Researcher: The target is a Tn5 transposase dimerisation domain-containing protein from Burkholderiales: MSRQSVLTDGSTLLFFDPDEIQAAYLLRKKTPPDKPRLNDVLRQVACIGGFLARKSDGEPGVKTIWLGLKDVHVAVETIRTLREIGALKSCV

The starting design is an 85-residue minibinder: QTRLERQFEFFKSMMRRSKRLPRVADEIISAVEKAVKAAEGSPAKQRDVRHLFLAVLAQLLVPPESEKDEEVLEEVEEIAEGFLQ

Modelled complex:
């Protein structure tokens, strides 16, 4: 194992639940890696914030990422609710 | 130690060790700490503080530019002030 970056696998689960990681990659239309690092998930979130920003300036920043995280949160809560009421089939 | 406390300690460690925002790191930490304190007893605000940690940590992925450091600080301070409302 080469040296770890400043953002490691242990830190990923400190900040993101598995459902949140799945939601971020789902919104990006990608399959999550087996052991995503915090950097990997944050790159997806940044793209969501820039992609889902209404006026799409293409300028990444704190507020853009902040907004992307709120979209991920909405997606997570939606998925969790659908599972709780049995409306979500076991699909891939 | 709570998950929020662990998240904040990790956030502070990364900000202090990173060379990305060296001139503004302590000021950013101070602004975020105000948001952490304002979020005590509020699960919704504590979730928002986690999002603030992540938004700032994502800036460490961007190559350093000295002019952008002050913009990051200004954005963080604006967001943190929103927690005091």
């Amino acid at each position: 194992m080469s040296r770890q970056s400043v953002l490691t696998d242990g830190s990923t689960l400190l900040f993101f639940d598995p459902d949140e990681i799945q939601a971020a990659y789902l919104l990006r239309k990608k399959t999550p890696p087996d052991k995503p690092r915090l950097n990997d998930v944050l790159r997806q979130v940044a793209c969501i914030g820039g992609f889902l920003a209404r006026k799409s300036d293409g300028e990444p920043g704190v507020k853009t990422i902040w907004l992307g995280l709120k979209d991920v949160h909405v997606a997570v809560e939606t998925i969790r609710t659908l599972r709780e009421i049995g409306a979500l089939k076991s699909c891939v | 130690q709570t998950r929020l406390e662990r998240q904040f300690e990790f956030f502070k460690s990364m900000m202090r060790r990173s060379k990305r925002l060296p001139r503004v790191a302590d000021e950013i930490i101070s602004a975020v700490e105000k948001a952490v304190k304002a979020a005590e007893g509020s699960p919704a605000k504590q979730r928002d503080v986690r999002h603030l940690f992540l938004a700032v940590l994502a800036q460490l992925l961007v190559p350093p530019e000295s002019e952008k450091d002050e913009e990051v600080l200004e954005e963080v301070e604006e967001i943190a002030e929103g927690f005091l409302q």

Where do they meet?

Modeller: All structures and binding changes here are computed predictions, not laboratory measurements. The binder's first helix lies against target Leu14 and Phe15. Its third crosses a hydrophobic surface that includes target Phe15, Leu42, Ile65, Trp66 and Leu69, and its fourth meets target Val62, Lys63 and Trp66.

Researcher: The first round changes binder glutamate 75 to lysine. The glutamate touches target Val62 and Lys63 and hydrogen-bonds to the Val62 backbone. Is the variant predicted to be a stronger binder or a weaker one?

Modeller: Neither, so the start remains the running best. Lysine keeps only the packing against target Val62, which suggests that glutamate's other contacts are dispensable.

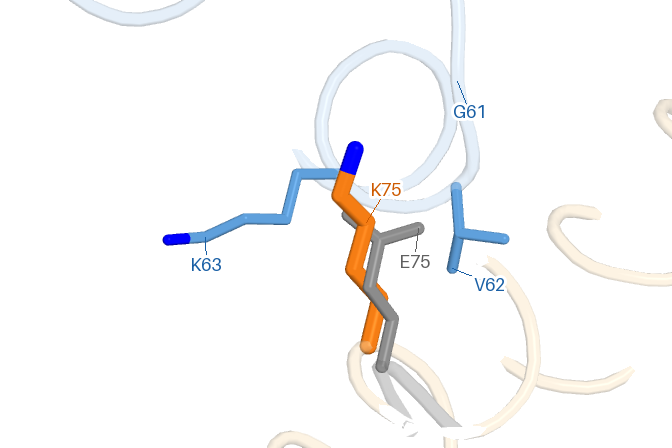
Binder glutamate 75 to lysine, with the old side chain gray, the new one orange, and target Gly61, Val62 and Lys63 blue. Dashes in these pictures mark polar contacts in a single prediction; the discussion ignores those that don't recur across predictions.

Researcher: Binder Met14 and Val32 make no steady target contact. With methionine 14 to lysine and valine 32 to isoleucine, would the binder hold on more firmly?

Modeller: No, the predicted hold is about as firm, and neither edit is kept. The new residues don't engage the target either, which probably explains it.

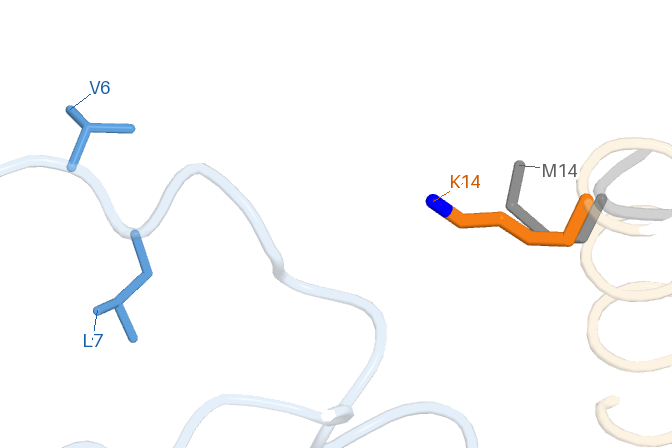
Binder methionine 14 to lysine, with target Val6 and Leu7.

Researcher: Binder Arg47, in the third helix, rests against target His73 and hydrogen-bonds to it. What does arginine 47 to asparagine do to binding?

Modeller: Predicted binding strengthens, making this the running best. Asparagine has no lasting target contact, and binder Glu75 leaves target Lys63, so the contacts don't explain the gain.

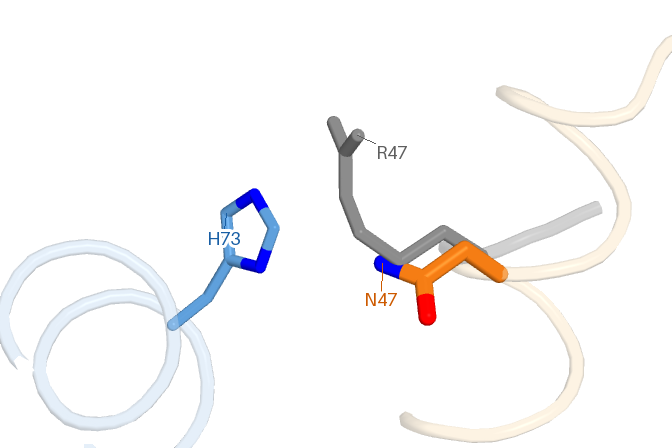
Binder arginine 47 to asparagine, with target His73.

Researcher: The binder's own Val62, in the loop after the third helix, has no steady partner on the target. Does valine 62 to leucine give a stronger binder or a weaker one?

Modeller: A stronger one in the prediction, and the edit is carried forward. Leucine reaches target Asn39, Leu42 and Arg43, while neighbouring contacts shift and binder Leu61 meets target Leu38. Its extra length probably lets it cover surface that valine cannot reach.

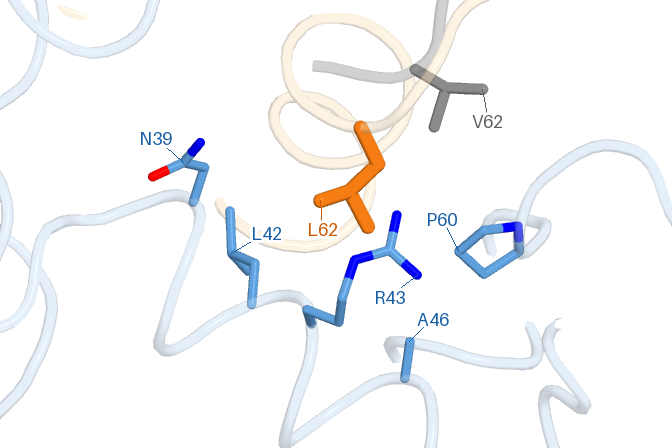
Binder valine 62 to leucine, with target Asn39, Leu42 and Arg43.

Researcher: In the third helix, binder His51 lies against target Trp66 and Leu69. Would histidine 51 to glutamate tighten the hold?

Modeller: No, the modelled hold loosens, so histidine stays. Glutamate keeps both contacts and adds a salt bridge to target Lys70. Partly burying a charge beside hydrophobic residues may cost more than that bridge repays.

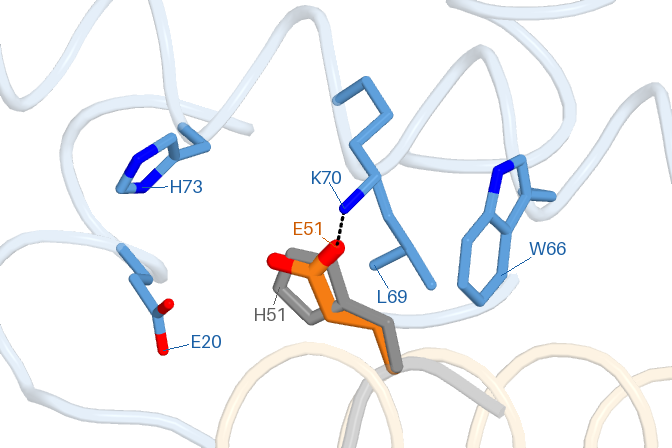
Binder histidine 51 to glutamate, with target Trp66, Leu69 and Lys70.

Researcher: Binder Phe10, in the first helix, touches target Ser11, Leu14, Phe15 and Leu38. Binder Gln59, in the third, touches target Gly61 and Val62 and hydrogen-bonds to the Gly61 backbone. What follows from phenylalanine 10 to methionine with glutamine 59 to isoleucine?

Modeller: Computed binding is essentially unchanged, and the pair is dropped. Methionine retains only target Leu14 and Phe15, while isoleucine trades the hydrogen bond for contact with target Ile65. Losses and gains may cancel.

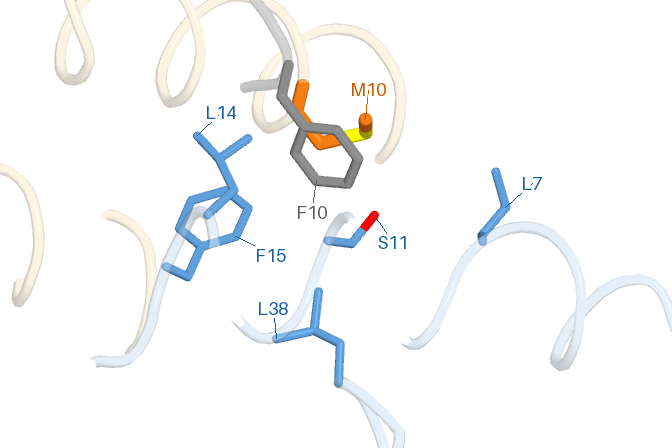
Binder phenylalanine 10 to methionine, with target Ser11, Leu14, Phe15 and Leu38.

Researcher: This round changes binder asparagine 47 to arginine and glutamate 65 to serine. The asparagine has no steady contact, and the glutamate sits in the loop near target Glu59. Stronger or weaker?

Modeller: Stronger, as predicted from the structure, and both edits enter the running best. Arginine returns to target His73, and serine settles against target Glu59. Relief of repulsion between negative charges is a plausible reason, especially as removing the arginine helped earlier, but serine is not tested alone.

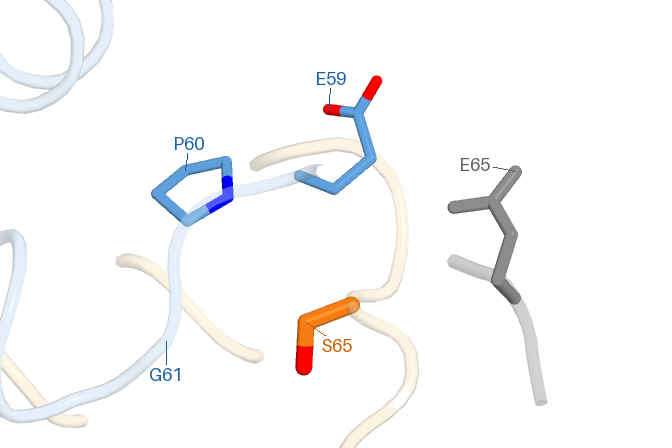
Binder glutamate 65 to serine, with the old binder laid onto the new pose beside target Glu59, Pro60 and Gly61.

Researcher: Binder Arg3, in the first helix, touches target Leu14, hydrogen-bonds to the Leu13 and Leu14 backbones, and forms a salt bridge with Asp17. Would arginine 3 to glycine make the grip firmer?

Modeller: No, the expected grip is much the same, and arginine stays. Glycine loses all those contacts, while binder Arg6 meets target Leu14 and binder Arg47 hydrogen-bonds to target His73. Either these compensate, or Arg3 contributes less than its contacts suggest.

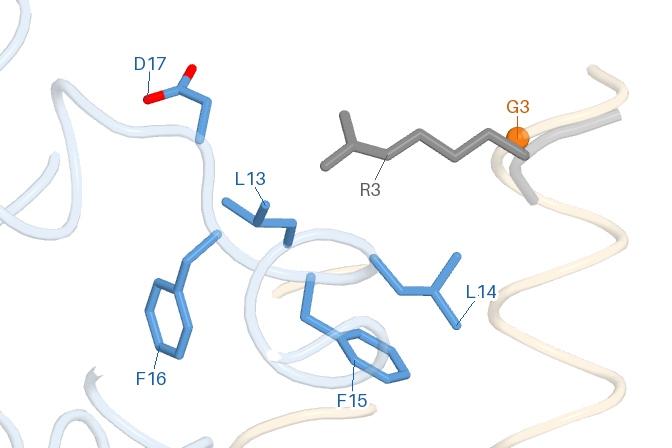
Binder arginine 3 to glycine, with target Leu13, Leu14 and Asp17.

Researcher: In the fourth helix, binder Ile79 leans on target Trp66. How does isoleucine 79 to glutamine affect binding?

Modeller: Predicted binding weakens, so the edit is discarded. Glutamine still touches Trp66, but a polar amide probably suits that aromatic ring less well. Other contacts disappear too, including the salt bridge from binder Asp48 to target Lys70.

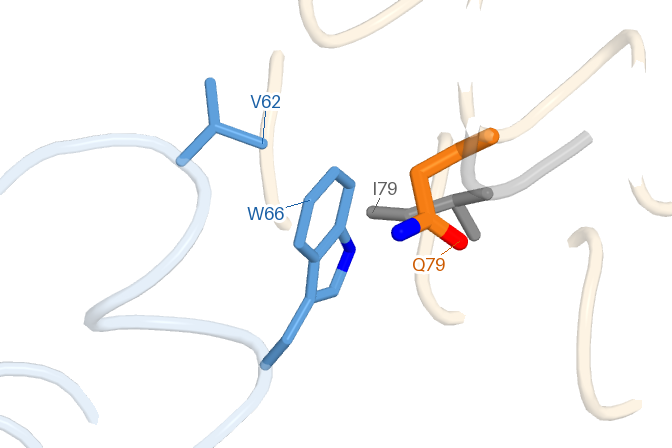
Binder isoleucine 79 to glutamine, with target Val62 and Trp66.

Researcher: Its neighbour, binder Glu78, forms a salt bridge with target Lys63. Is the glutamate 78 to isoleucine variant stronger or weaker than the running best?

Modeller: Neither; it is modelled as roughly equivalent and is not kept. Isoleucine makes no steady target contact. The lost bridge may be worth little because water competes for both charges.

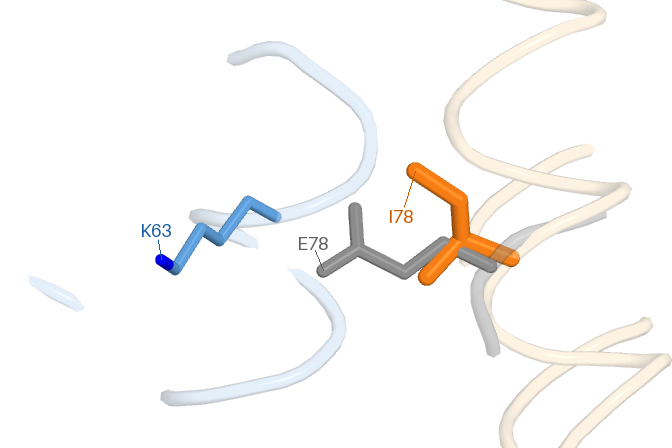
Binder glutamate 78 to isoleucine, with target Lys63.

Researcher: Binder Leu61 ends the third helix and touches target Leu38. With leucine 61 to proline, would the binder hold more firmly?

Modeller: No, far less firmly in the prediction, so leucine stays. Proline only grazes target Asn39. Binder Leu62 also loses target Leu42 and Arg43, and binder Ser65 loses target Glu59. Proline lacks the backbone hydrogen that a helix needs, so it probably distorts the helix end and displaces the loop.

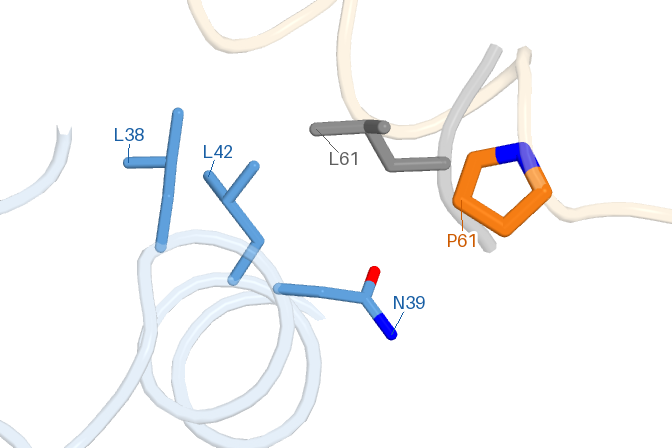
Binder leucine 61 to proline, with target Leu38, Asn39 and Leu42.

Researcher: Binder Gln7, in the first helix, touches target Leu14 and Phe15 and hydrogen-bonds to the Leu14 backbone. Binder Val76, in the fourth, touches target Val62. What comes of glutamine 7 to valine with valine 76 to arginine?

Modeller: Computed binding becomes far weaker, and both edits are dropped. The binder cannot be placed reliably, so its new contacts are unknown. Losing glutamine's hydrogen bond or putting a bulky charge against target Val62 could each be responsible.

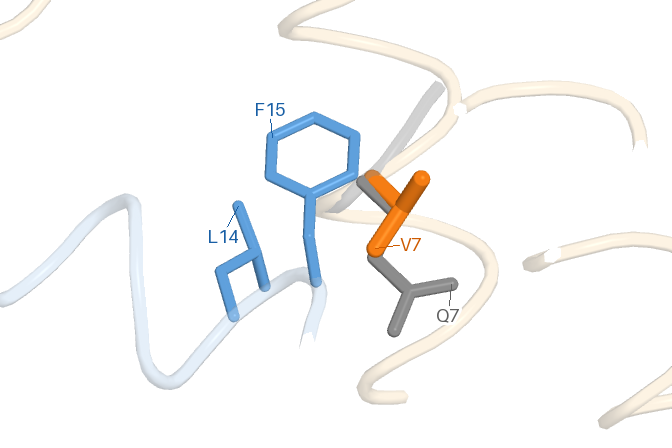
Binder glutamine 7 to valine, with target Leu14 and Phe15.

Researcher: Binder Gln59 now touches target Gly61 and Val62, and binder Glu75 touches target Val62 and Lys63. Do glutamine 59 to histidine and glutamate 75 to glutamine make a stronger binder or a weaker one?

Modeller: A weaker one by prediction, so the running best stands. Histidine keeps only target Val62, while the new glutamine keeps both partners and hydrogen-bonds to the target Lys63 backbone. Binder Ser65 loses target Glu59. The rigid ring may fit poorly beside this target loop, but the edits' effects can't be separated.

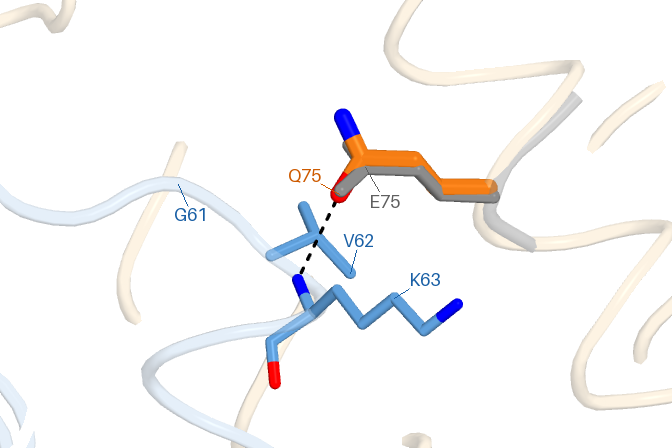
Binder glutamate 75 to glutamine, with target Gly61, Val62 and Lys63.

Researcher: Back to binder Gln7, with its backbone hydrogen bond and its packing against target Leu14 and Phe15. Would glutamine 7 to phenylalanine improve the hold?

Modeller: No, the predicted hold is far weaker, and glutamine stays. Phenylalanine touches only target Phe15, and binder Arg3 also loses its bonds to the target backbone. That backbone probably needs a slim hydrogen-bonding partner, which a bulky ring cannot provide.

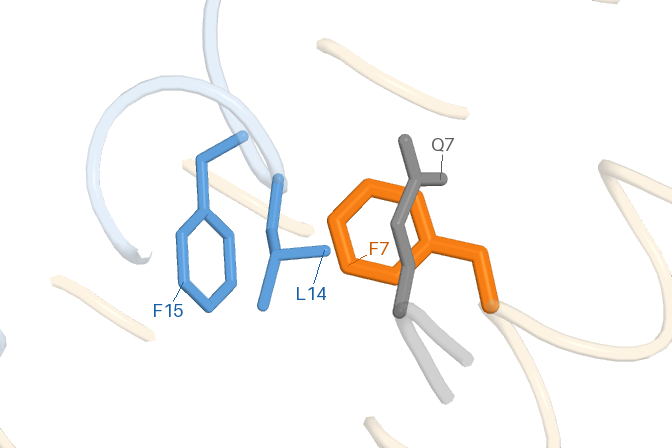
Binder glutamine 7 to phenylalanine, with target Leu14 and Phe15.

Researcher: Binder Arg3 engages target Leu13, Leu14 and Asp17, and binder His51 meets target Trp66 and Leu69. What is the consequence of arginine 3 to methionine with histidine 51 to asparagine?

Modeller: Hardly any for modelled binding, and neither is retained. Methionine just brushes target Leu14, while asparagine keeps both of histidine's partners. This fits the idea that charge is glutamate's problem at position 51.

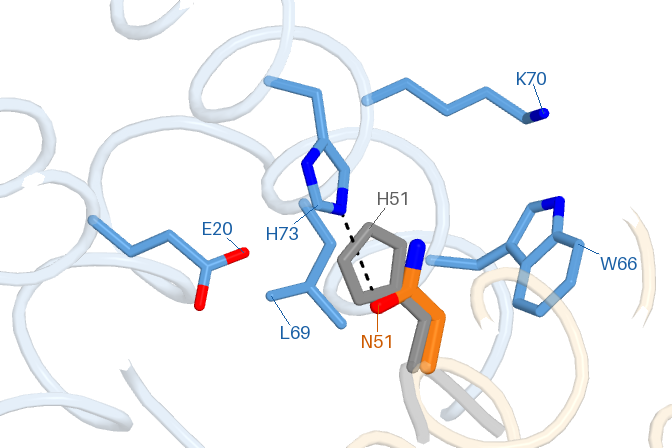
Binder histidine 51 to asparagine, with target Trp66, Leu69 and Lys70.

Researcher: Binder Phe53, in the third helix, touches target Phe15, and binder Glu75 still meets target Val62 and Lys63. With phenylalanine 53 to methionine and glutamate 75 to serine, is the binder stronger or weaker?

Modeller: It is predicted to be stronger and becomes the running best. Both positions keep their partners. Binder Glu67 now touches target Gly61 and hydrogen-bonds to the target Val62 backbone, and binder Asp48 meets target Trp66. Small serine may make room for the loop, or flexible methionine may fit better; neither can take sole credit.

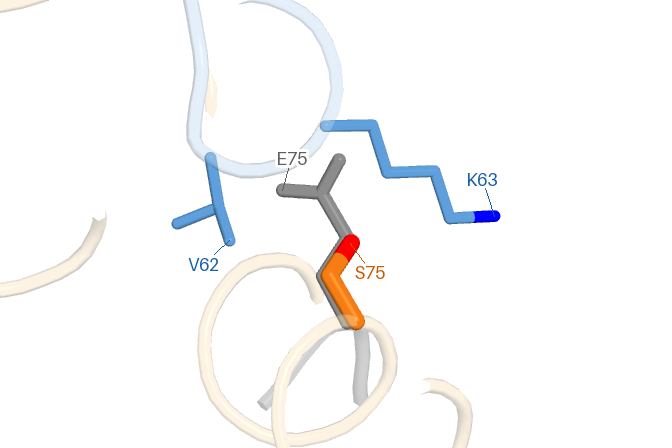
Binder glutamate 75 to serine, with target Val62 and Lys63.

Researcher: In the binder's loop, Ser65 touches target Glu59. Would serine 65 to tyrosine give a firmer hold?

Modeller: No, the computed hold is less firm, so serine stays. Tyrosine keeps target Glu59 and adds Pro60, so the contacts alone don't explain the decline.

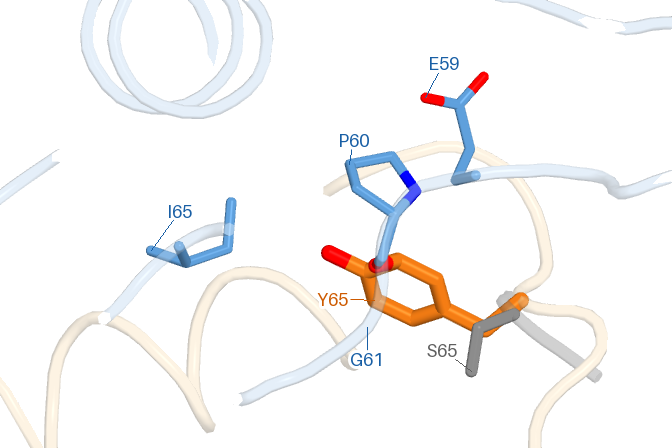
Binder serine 65 to tyrosine, with target Glu59, Pro60, Gly61 and Ile65.

Researcher: Which design is best overall?

Modeller: The one carrying phenylalanine 53 to methionine, valine 62 to leucine, glutamate 65 to serine and glutamate 75 to serine, with Arg47 restored. It is predicted to bind far better than the start, with a confidently modelled interface. Its sequence is: QTRLERQFEFFKSMMRRSKRLPRVADEIISAVEKAVKAAEGSPAKQRDVRHLMLAVLAQLLLPPSSEKDEEVLESVEEIAEGFLQ

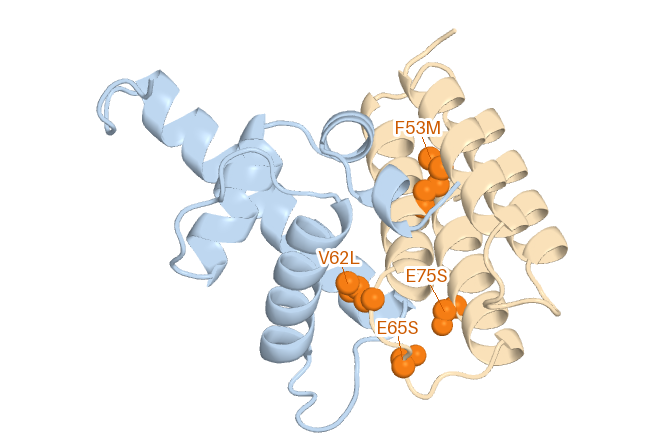
The final complex, with the target pale blue, the binder pale orange, and side chains that differ from the start as orange spheres.

Researcher: What does this target want from a binder?

Modeller: The predictions favor a hydrophobic centre with well-placed polar contacts around it. Binder Leu54, Ala55, Leu57 and Ala58 form that centre, though no round tests them. The edits support glutamine at 7 for the target Leu14 backbone, a helix-compatible residue such as leucine at 61, leucine's reach at 62 toward target Leu42 and Arg43, and a hydrophobic side chain at 79 against target Trp66. Small neutral residues at 65 and 75 and methionine at 53 are also favored, though only on evidence from paired edits.

The salt bridges from binder positions 3 and 78 appear dispensable. The predictions argue against phenylalanine at 7, glutamate at 51, proline at 61, tyrosine at 65 and glutamine at 79. They also disfavor valine at 7 combined with arginine at 76, and histidine at 59 combined with glutamine at 75.